Reworking an antibody interface against FabZ

The starting design was an antibody Fv, a paired heavy and light variable domain, lying across the strands and neighboring loops of a clostridial FabZ. This enzyme is the 3-hydroxyacyl-ACP dehydratase of bacterial fatty acid synthesis.

Target sequence: MLYDREAIKQVLPHREPFLLIDTIEAIQDKTIIGTKQVTGDEFWVPGHFPQEPVMPGVLICETIAQIGAFYVLSRPEYKGKIAYFGRMDKVRFKNKVVPGDLLRLEVTIGKMRGPVGFGEGKAYVGDKLCCSLEMTFAIGDADAGAKE

Starting design: VH: EVQLQQSGPELVQPGASVKISCKTSGYSFYIFNMHWVKQSHGKSLEWIGGIDPAKDEISYKQSFKDKATLTVDKSSSTAYMELNSLTSEDSAVYYCATSLFRYWGQGTLVTVSA VL: DILLTQSPAILSVSPGERVSFSCRASQSVGEDLHWFQQRINGSPRLLIEYADILQSGIPSRFSGSGSGTDFTLTINSVESEDIADYYCQQSYSDPITFGSGTKLEIK

A model of the two together, with the target as the first chain:
Amino acid sequence: MLYDREAIKQVLPHREPFLLIDTIEAIQDKTIIGTKQVTGDEFWVPGHFPQEPVMPGVLICETIAQIGAFYVLSRPEYKGKIAYFGRMDKVRFKNKVVPGDLLRLEVTIGKMRGPVGFGEGKAYVGDKLCCSLEMTFAIGDADAGAKE
Amino acid sequence: EVQLQQSGPELVQPGASVKISCKTSGYSFYIFNMHWVKQSHGKSLEWIGGIDPAKDEISYKQSFKDKATLTVDKSSSTAYMELNSLTSEDSAVYYCATSLFRYWGQGTLVTVSA
Amino acid sequence: DILLTQSPAILSVSPGERVSFSCRASQSVGEDLHWFQQRINGSPRLLIEYADILQSGIPSRFSGSGSGTDFTLTINSVESEDIADYYCQQSYSDPITFGSGTKLEIK
Repeated sequence: MLYDREAIKQVLPHREPFLLIDTIEAIQDKTIIGTKQVTGDEFWVPGHFPQEPVMPGVLICETIAQIGAFYVLSRPEYKGKIAYFGRMDKVRFKNKVVPGDLLRLEVTIGKMRGPVGFGEGKAYVGDKLCCSLEMTFAIGDADAGAKE
Repeated sequence: EVQLQQSGPELVQPGASVKISCKTSGYSFYIFNMHWVKQSHGKSLEWIGGIDPAKDEISYKQSFKDKATLTVDKSSSTAYMELNSLTSEDSAVYYCATSLFRYWGQGTLVTVSA
Repeated sequence: DILLTQSPAILSVSPGERVSFSCRASQSVGEDLHWFQQRINGSPRLLIEYADILQSGIPSRFSGSGSGTDFTLTINSVESEDIADYYCQQSYSDPITFGSGTKLEIK
């Protein structure tokens, strides 16, 4: 483990209940690997779905994005910035993610053009691919004028 | 960097046992499943079994259930495979490999003398 | 056990040619079919996961396709460094199984 949740908070602006990632485990070349332990206490569990808790696909995508954001925002030139989605492409969901699963996120950041970047993301439980996607993101300043 | 380093080659007599190690680095041991694969000379790859360290679960191909024993030492990030009652049919290169076989060890040659 | 049959056993081609490798499963494996390259004296290298997802660092001349029982690995323009054995592997059902392999040779 390279970074725990407290270390991640030094880079990412996300906070509970929307800080979804738990660890950064490895960074090699342009690929970053992190994890999320999916629990029975996740905010979506009571409602998605009451009879069968299943992690919403959009939250898997967000979890992937937070791993990618950590990689990008940990760079000195982007300290204090926010990463925004530009678009997501080729999003596929193959296997469900349920409470008790250890979700592994693998993100490869591609070419950066100024504040705009490209990446590929995947989410796994063990050997099962749960989600794959491509993303475009932009780095910008947070609005300093208002809360909310 | 993710790396798998296997123990060196073994030359052993029939009936003996051998224990092959696979030391991992560059990640927390619990995040990837570990697999073991046999490759006899000039032949295809054969899955022996695997370990899910997150769930503490071990599985074997039926034909290897009485041949191989898979263990882990989480404190040293090392996986082990012990092969017992060796015969000439066990002469092969043995690999460890991680999640989806993305990262492979260099292989361990086991030669069972005639 | 799910049997993976690769054909042909040997492909012999000239540099720059397009080549395709066939893998057929004895029952449906959905998209849970992966492709590996193994050069002489080397460890296997993952090329394609889940039928068509190209691995990072693998040249774009490699591509995969198929679902169910019939799968294809394609090299769009063969290079000399592509001389190797190629294996398919399914992860749909335990035990994990590998195909018999196809050897790529350059004429």

All structures and binding changes described here are computational predictions, not experimental observations. Residues are numbered sequentially along each chain, and the antibody's are labeled heavy or light.

Heavy I31 rested against target E25, T35 and R104, while heavy N33, H35 and L100 gathered around target D127. Light Y50 lay against target K94 and L129, and light E31 and D52 formed salt bridges with target K94 and R92, respectively. A script chose the replacements, and each variant was built on the running best and compared with it.

The first variant combined light E31D and I53L. Light E31 had paired with target K94, and light I53 had grazed target R92, K122, L129 and S132. Predicted binding was about the same, so the starting design stayed. The shorter aspartate bridged to both target R92 and K94, while the leucine only brushed target R92 and L129. An added salt bridge did not guarantee a higher rank.

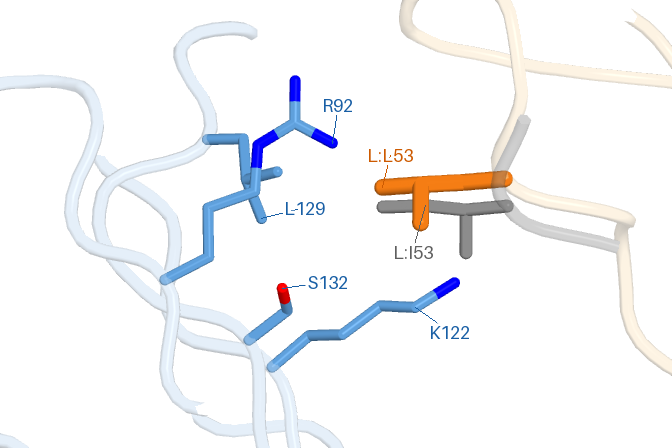
Light I53L beside target R92, K122, L129 and S132, with the old side chain in gray, the new one in orange and target residues in blue. Only one of the repeated predictions is pictured each time, with dashes for its possible hydrogen bonds; the text follows the consensus of the predictions, so the two can differ.

Next came heavy A54F, K55R and L100R. The alanine had skimmed target L102, the lysine had no steady partner, and the leucine had rested on target Y124 and D127. The variant ranked about level and was set aside. Heavy F54 packed against target L102, and heavy R55 bonded to the backbone of target G100 and paired with target D101. Heavy R100 kept the leucine's contacts, but heavy R102 lost its hydrogen bond to target Y124, so gains and losses may have canceled.

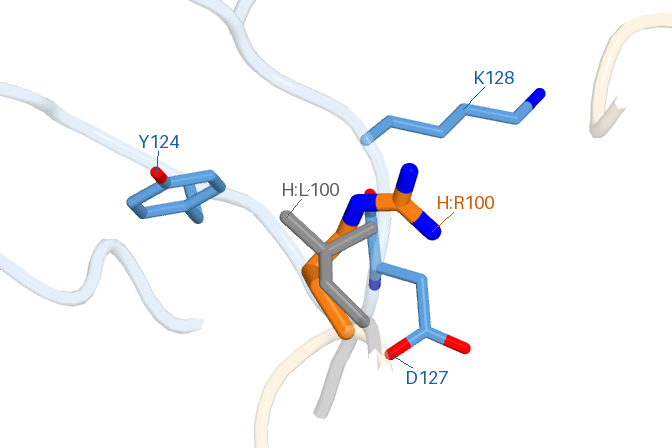
Heavy L100R with target Y124, D127 and K128.

The third variant paired heavy A54F with light E31D, replacing the alanine near target L102 and the glutamate bridged to target K94. It ranked higher and became the running best. The phenylalanine lay against target Q37 and L102, and the aspartate kept the salt bridge. The ring plausibly covered surface that alanine could hardly reach, but neither replacement was tested alone, and each had already appeared in a neutral combination.

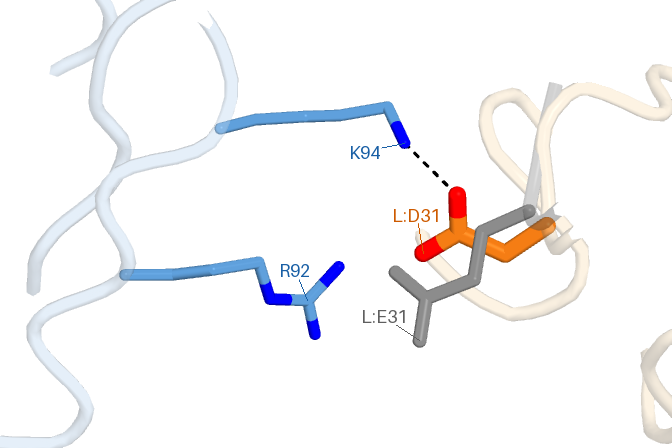
Light E31D with target R92 and K94.

On that background came heavy G26E and light D32E. The glycine had lightly touched target E25 and A26, and the aspartate now had a salt bridge to target K94. Predicted binding was weaker, and both were dropped. Heavy E26 found no stable partner, and light E32 switched to target K128. Contacts appeared elsewhere, including heavy Y27 against target A26, but heavy S99 lost a hydrogen bond to target D127. The new contacts may have been worth less than the old ones.

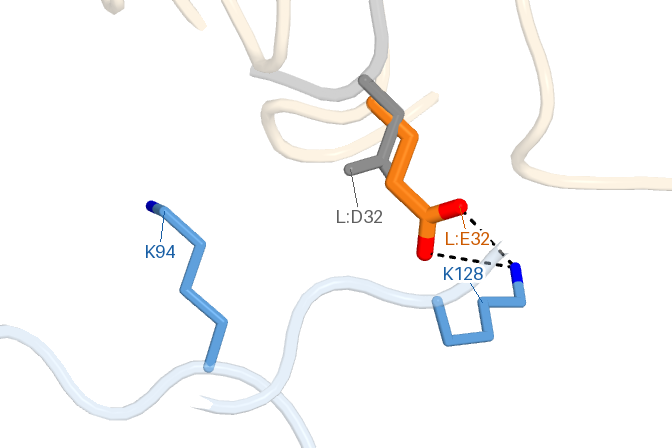
Light D32E with target K94 and K128.

Heavy Y30F and N33G both altered the first heavy-chain binding loop. The tyrosine had leaned on target L102, while the asparagine had packed against target G126 and D127 and hydrogen-bonded to the latter. The variant ranked far lower and was discarded. It could not be placed reliably on the target, so there were no new contacts to read. Glycine may have cost the bond to target D127 and loosened the loop, though the missing tyrosine hydroxyl could also have mattered.

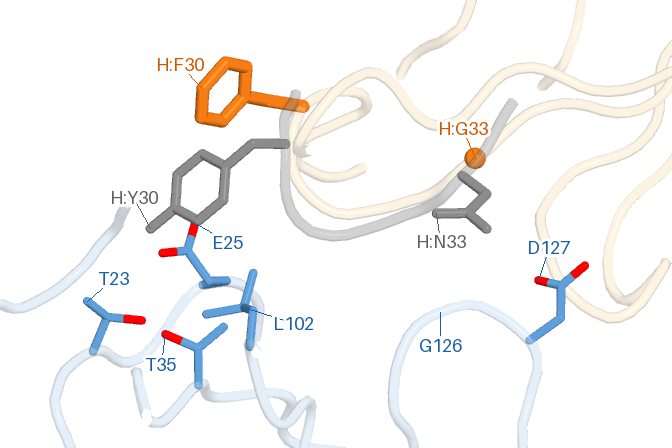
Heavy Y30F and N33G with target E25, T35, L102, G126 and D127.

Light D31G and D32N replaced neighboring aspartates that had both paired with target K94. The change was expected to reduce affinity and was not kept. Neither glycine nor asparagine held a steady contact. Asparagine is close to aspartate in size but uncharged, which suggests that negative charge facing this lysine was useful.

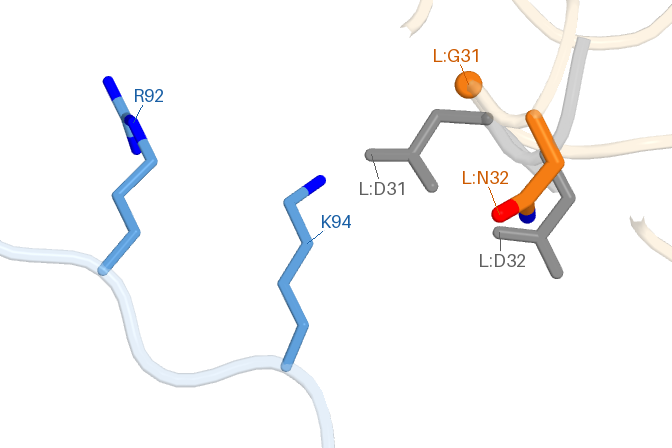
Light D31G and D32N with target R92 and K94.

Another variant joined heavy Y103G to light E49L. The tyrosine had only brushed target I33, whereas the glutamate, a framework residue, had a salt bridge to target K122 and a hydrogen bond to target Y124. The pair underperformed in silico, leaving the running best in place. Neither new residue engaged the target, heavy Y30 came off target L102, and heavy N33 lost its bond to target D127. Leucine cannot supply glutamate's polar interactions, and removing the ring may have unsettled nearby loops.

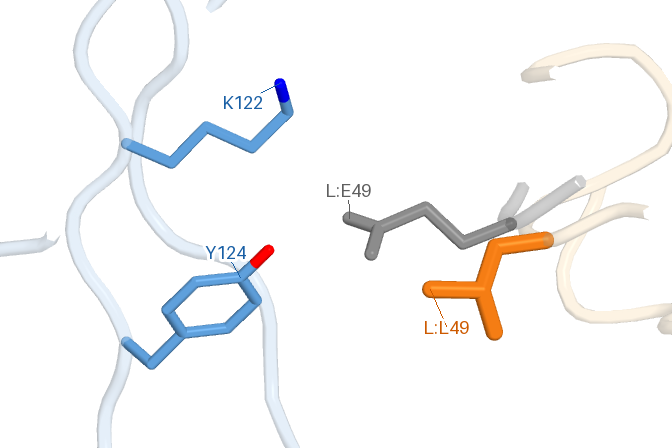
Light E49L with target K122 and Y124.

Heavy K55R was then combined with light I53L and P95S. The lysine had by now paired with target D101, the isoleucine had grazed target R92, K122 and L129, and the proline had no lasting contact. The set was computed to be favorable, and all three were carried forward. Arginine kept the salt bridge, leucine settled against target K122, and serine stayed out of contact. Leucine's different branching may have suited the lysine's hydrocarbon stem here, although it had not packed that way in the first variant and cannot take sole credit.

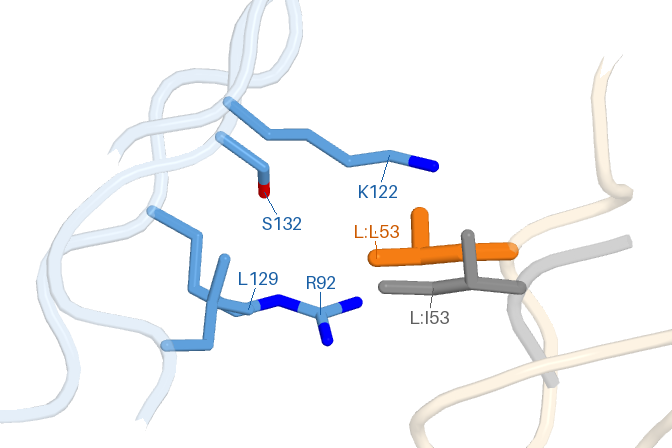
Light I53L with target R92, K122, L129 and S132.

The ninth variant carried heavy P53I and light L54R. The proline had no regular target partner, and the leucine had just reached target K122. Predicted binding was stronger, making this the running best. The isoleucine likewise made no steady contact, and the arginine only skimmed the same lysine. The contacts do not explain the gain.

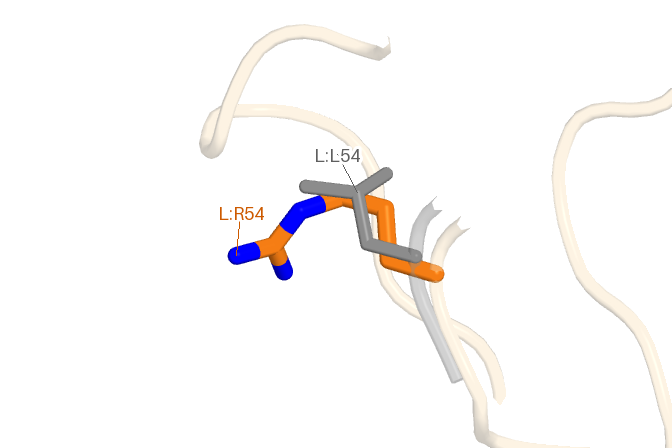
Light L54R, with no target residue near enough to be drawn.

Heavy H35G and L100M followed. The histidine had hydrogen-bonded to target D127, and the leucine had packed against target Y124 and D127 while bonding to that aspartate through its backbone. This variant ranked lower and was dropped. Glycine lost the histidine's contact, and methionine retained only the packing against target D127. A less complete pocket around the aspartate was the likely cost.

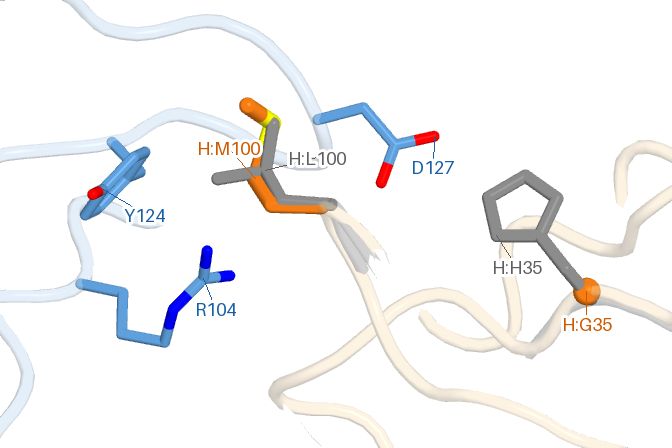
Heavy L100M and H35G with target R104, Y124 and D127.

Heavy Y30H and H35Y came together with light S56V. Heavy Y30 had rested on target L102, heavy H35 had bonded to target D127, and light S56 had bonded to target T31 and packed against target T108. The combination was computed to be unfavorable and was not adopted. Heavy H30 scarcely reached its partner, and valine, lacking a hydroxyl, kept only the packing. Heavy Y35 bonded to and pressed against target D127, but heavy N33 lost its packing there and heavy L100 its backbone bond, perhaps crowded by the larger ring.

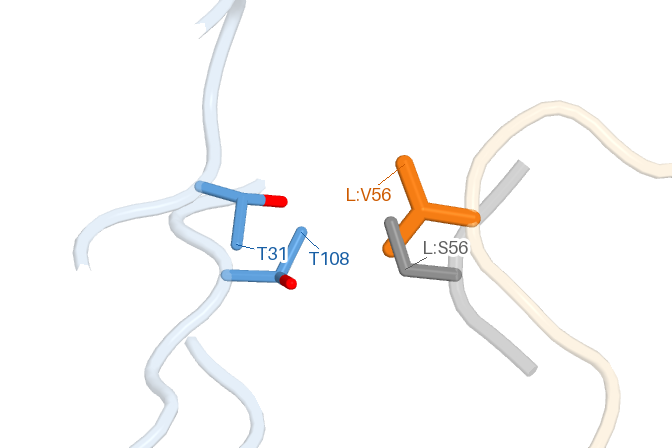
Light S56V with target T31 and T108.

The next replacements were heavy I31M and F32Y. The isoleucine had nestled among target E25, T35, L102 and R104, and the phenylalanine had lain against that same arginine. Predicted binding was far weaker, so the running best stood. Methionine traded target L102 for I33, while tyrosine added a hydrogen bond to target E106 and heavy Y30 gained one to target E25. However, backbone bonds from heavy V2, S28 and L100 to target Q28, E25 and D127, respectively, disappeared. The longer side chains may have shifted the heavy chain's seating.

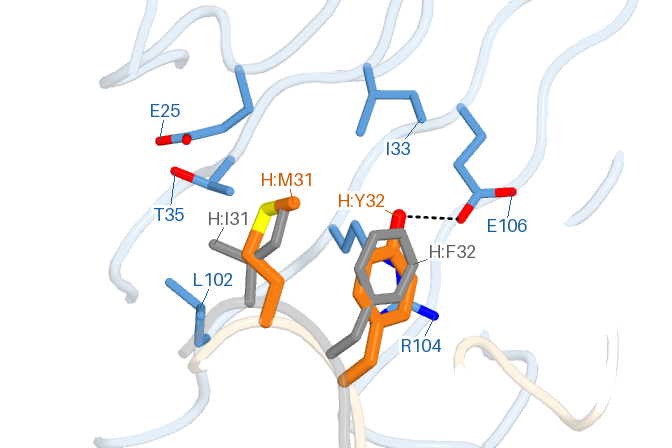
Heavy I31M and F32Y with target E25, I33, T35, L102, R104 and E106.

Heavy Y27S and S99G replaced a tyrosine that had grazed target E25 and a serine hydrogen-bonded to target D127. The variant underperformed in silico and was set aside. Heavy S27 kept the faint contact, but heavy G99 made none, and heavy L100 also lost its backbone bond to target D127. This again pointed to the aspartate's importance, though the tyrosine might also have supported its own loop.

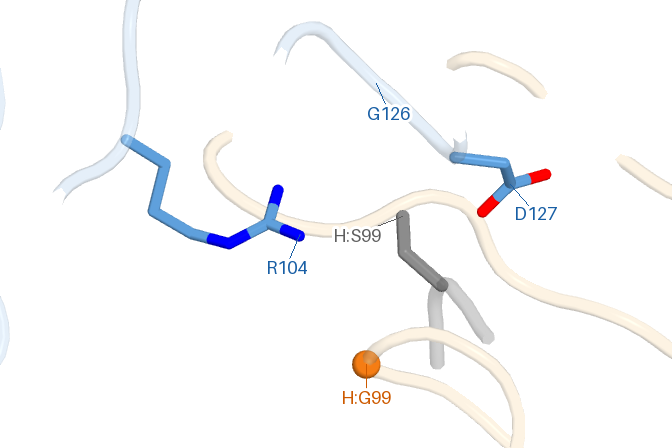
Heavy S99G with target R104, G126 and D127.

Heavy S28T was tried with light Y50E and S56G. Heavy S28 had bonded to target M1 and E25, and light S56 had contacted target T31 and T108. Light Y50 had packed against target K94 and L129 and bonded to the backbone of target D127 and L129. The ranking hardly moved, and the replacements were not kept. Threonine held only target E25, and glycine merely brushed target T108. Glutamate gave up the backbone bonds but kept the packing and added a salt bridge to target K94, which may have offset the losses.

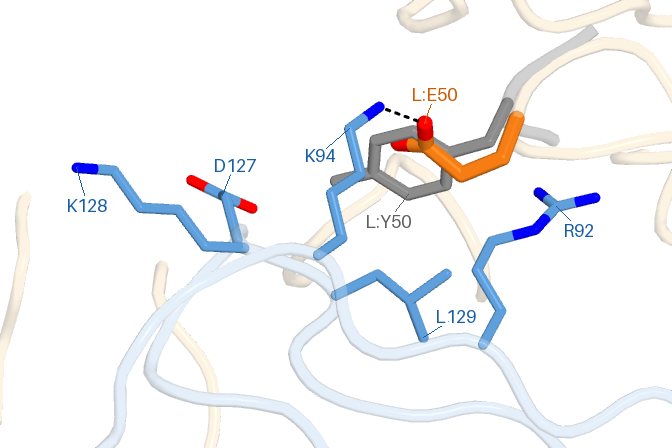
Light Y50E with target R92, K94, D127, K128 and L129.

Heavy H35K and F54I changed the histidine bonded to target D127 and the phenylalanine resting on target L102. Together they were expected to reduce affinity, and neither was retained. Lysine formed a salt bridge with the aspartate, and isoleucine still met the leucine. Yet heavy N33 lost its packing against target D127 and heavy L100 its backbone bond, as in the heavy H35Y variant. Complementary charge may not have made up for a disturbed pocket, or the lost aromatic ring may have mattered.

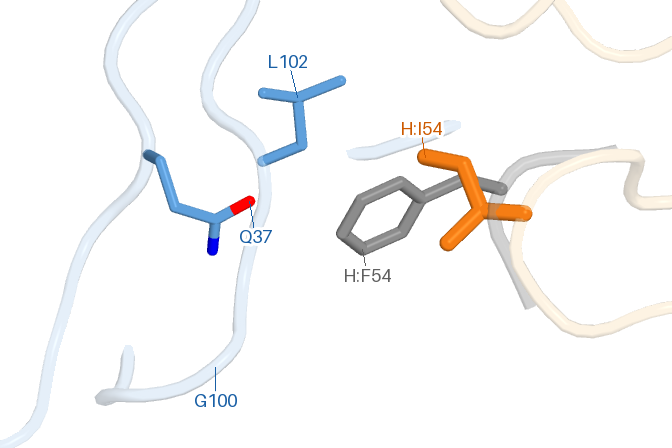
Heavy F54I with target Q37, G100 and L102.

Heavy R102H was paired with light D32T. The arginine had a salt bridge to target E106 and a hydrogen bond to target Y124, and the aspartate had bridged to target K94. Predicted binding was essentially unchanged, and the running best remained. Histidine only grazed target E106, and threonine had no steady partner. Light S56 gained a bond to target T108, while light Y50 lost one to the backbone of target D127. The contacts do not fully explain this tolerance, though light D31 may have sufficed for target K94.

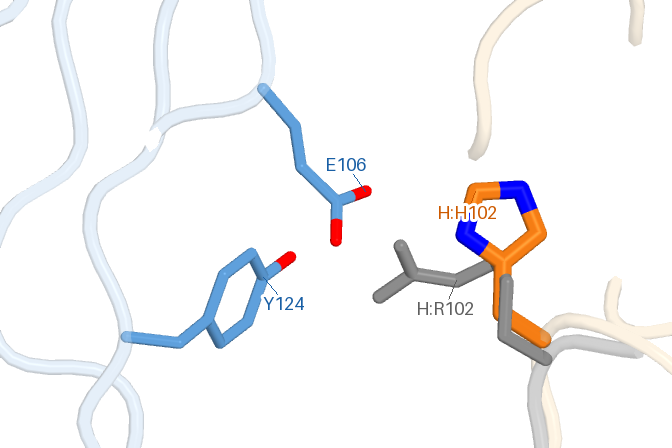
Heavy R102H with target E106 and Y124.

The best design overall was the ninth variant, carrying heavy P53I, A54F and K55R and light E31D, I53L, L54R and P95S. It ranked far higher than the start, and its interface was predicted with confidence.

Final design: VH: EVQLQQSGPELVQPGASVKISCKTSGYSFYIFNMHWVKQSHGKSLEWIGGIDIFRDEISYKQSFKDKATLTVDKSSSTAYMELNSLTSEDSAVYYCATSLFRYWGQGTLVTVSA VL: DILLTQSPAILSVSPGERVSFSCRASQSVGDDLHWFQQRINGSPRLLIEYADLRQSGIPSRFSGSGSGTDFTLTINSVESEDIADYYCQQSYSDSITFGSGTKLEIK

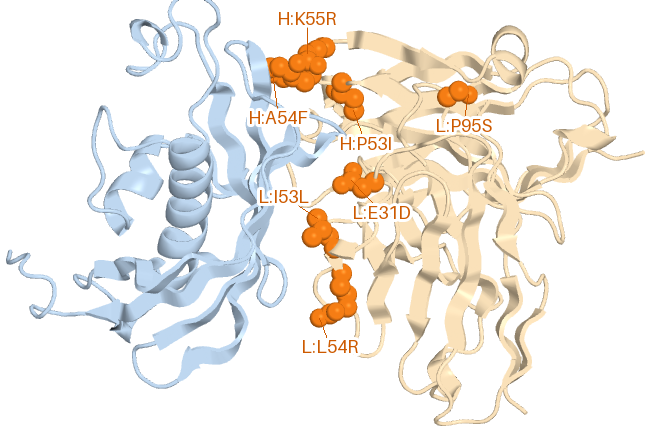
The whole final complex, with the target in pale blue, the antibody in pale orange and side chains that differ from the start as orange spheres.

Against FabZ, the predictions favored a snug pocket around target D127, built from polar heavy N33, H35 and S99 and the backbone and hydrophobic side chain of heavy L100. Along the target's strands, they favored branched heavy I31 and aromatic heavy F32 against target R104, rings at heavy 30 and 54 against target L102, and a positive charge at heavy 55 facing target D101. On the light chain, they favored acids at 31, 32 and 49 opposite target K94 and K122, with leucine at 53. Heavy R102 and light Y50 looked more negotiable, as did light D32 in one variant that kept light D31.

Because replacements came in groups, these preferences remain inferences. The predictions argued against putting glycine in the pocket around target D127, exchanging heavy H35 for a longer side chain, removing both light-chain aspartates near target K94, and extending heavy 31 and 32 together. New side-chain bonds generally did not improve predicted binding when the heavy chain's backbone bonds were lost along the way.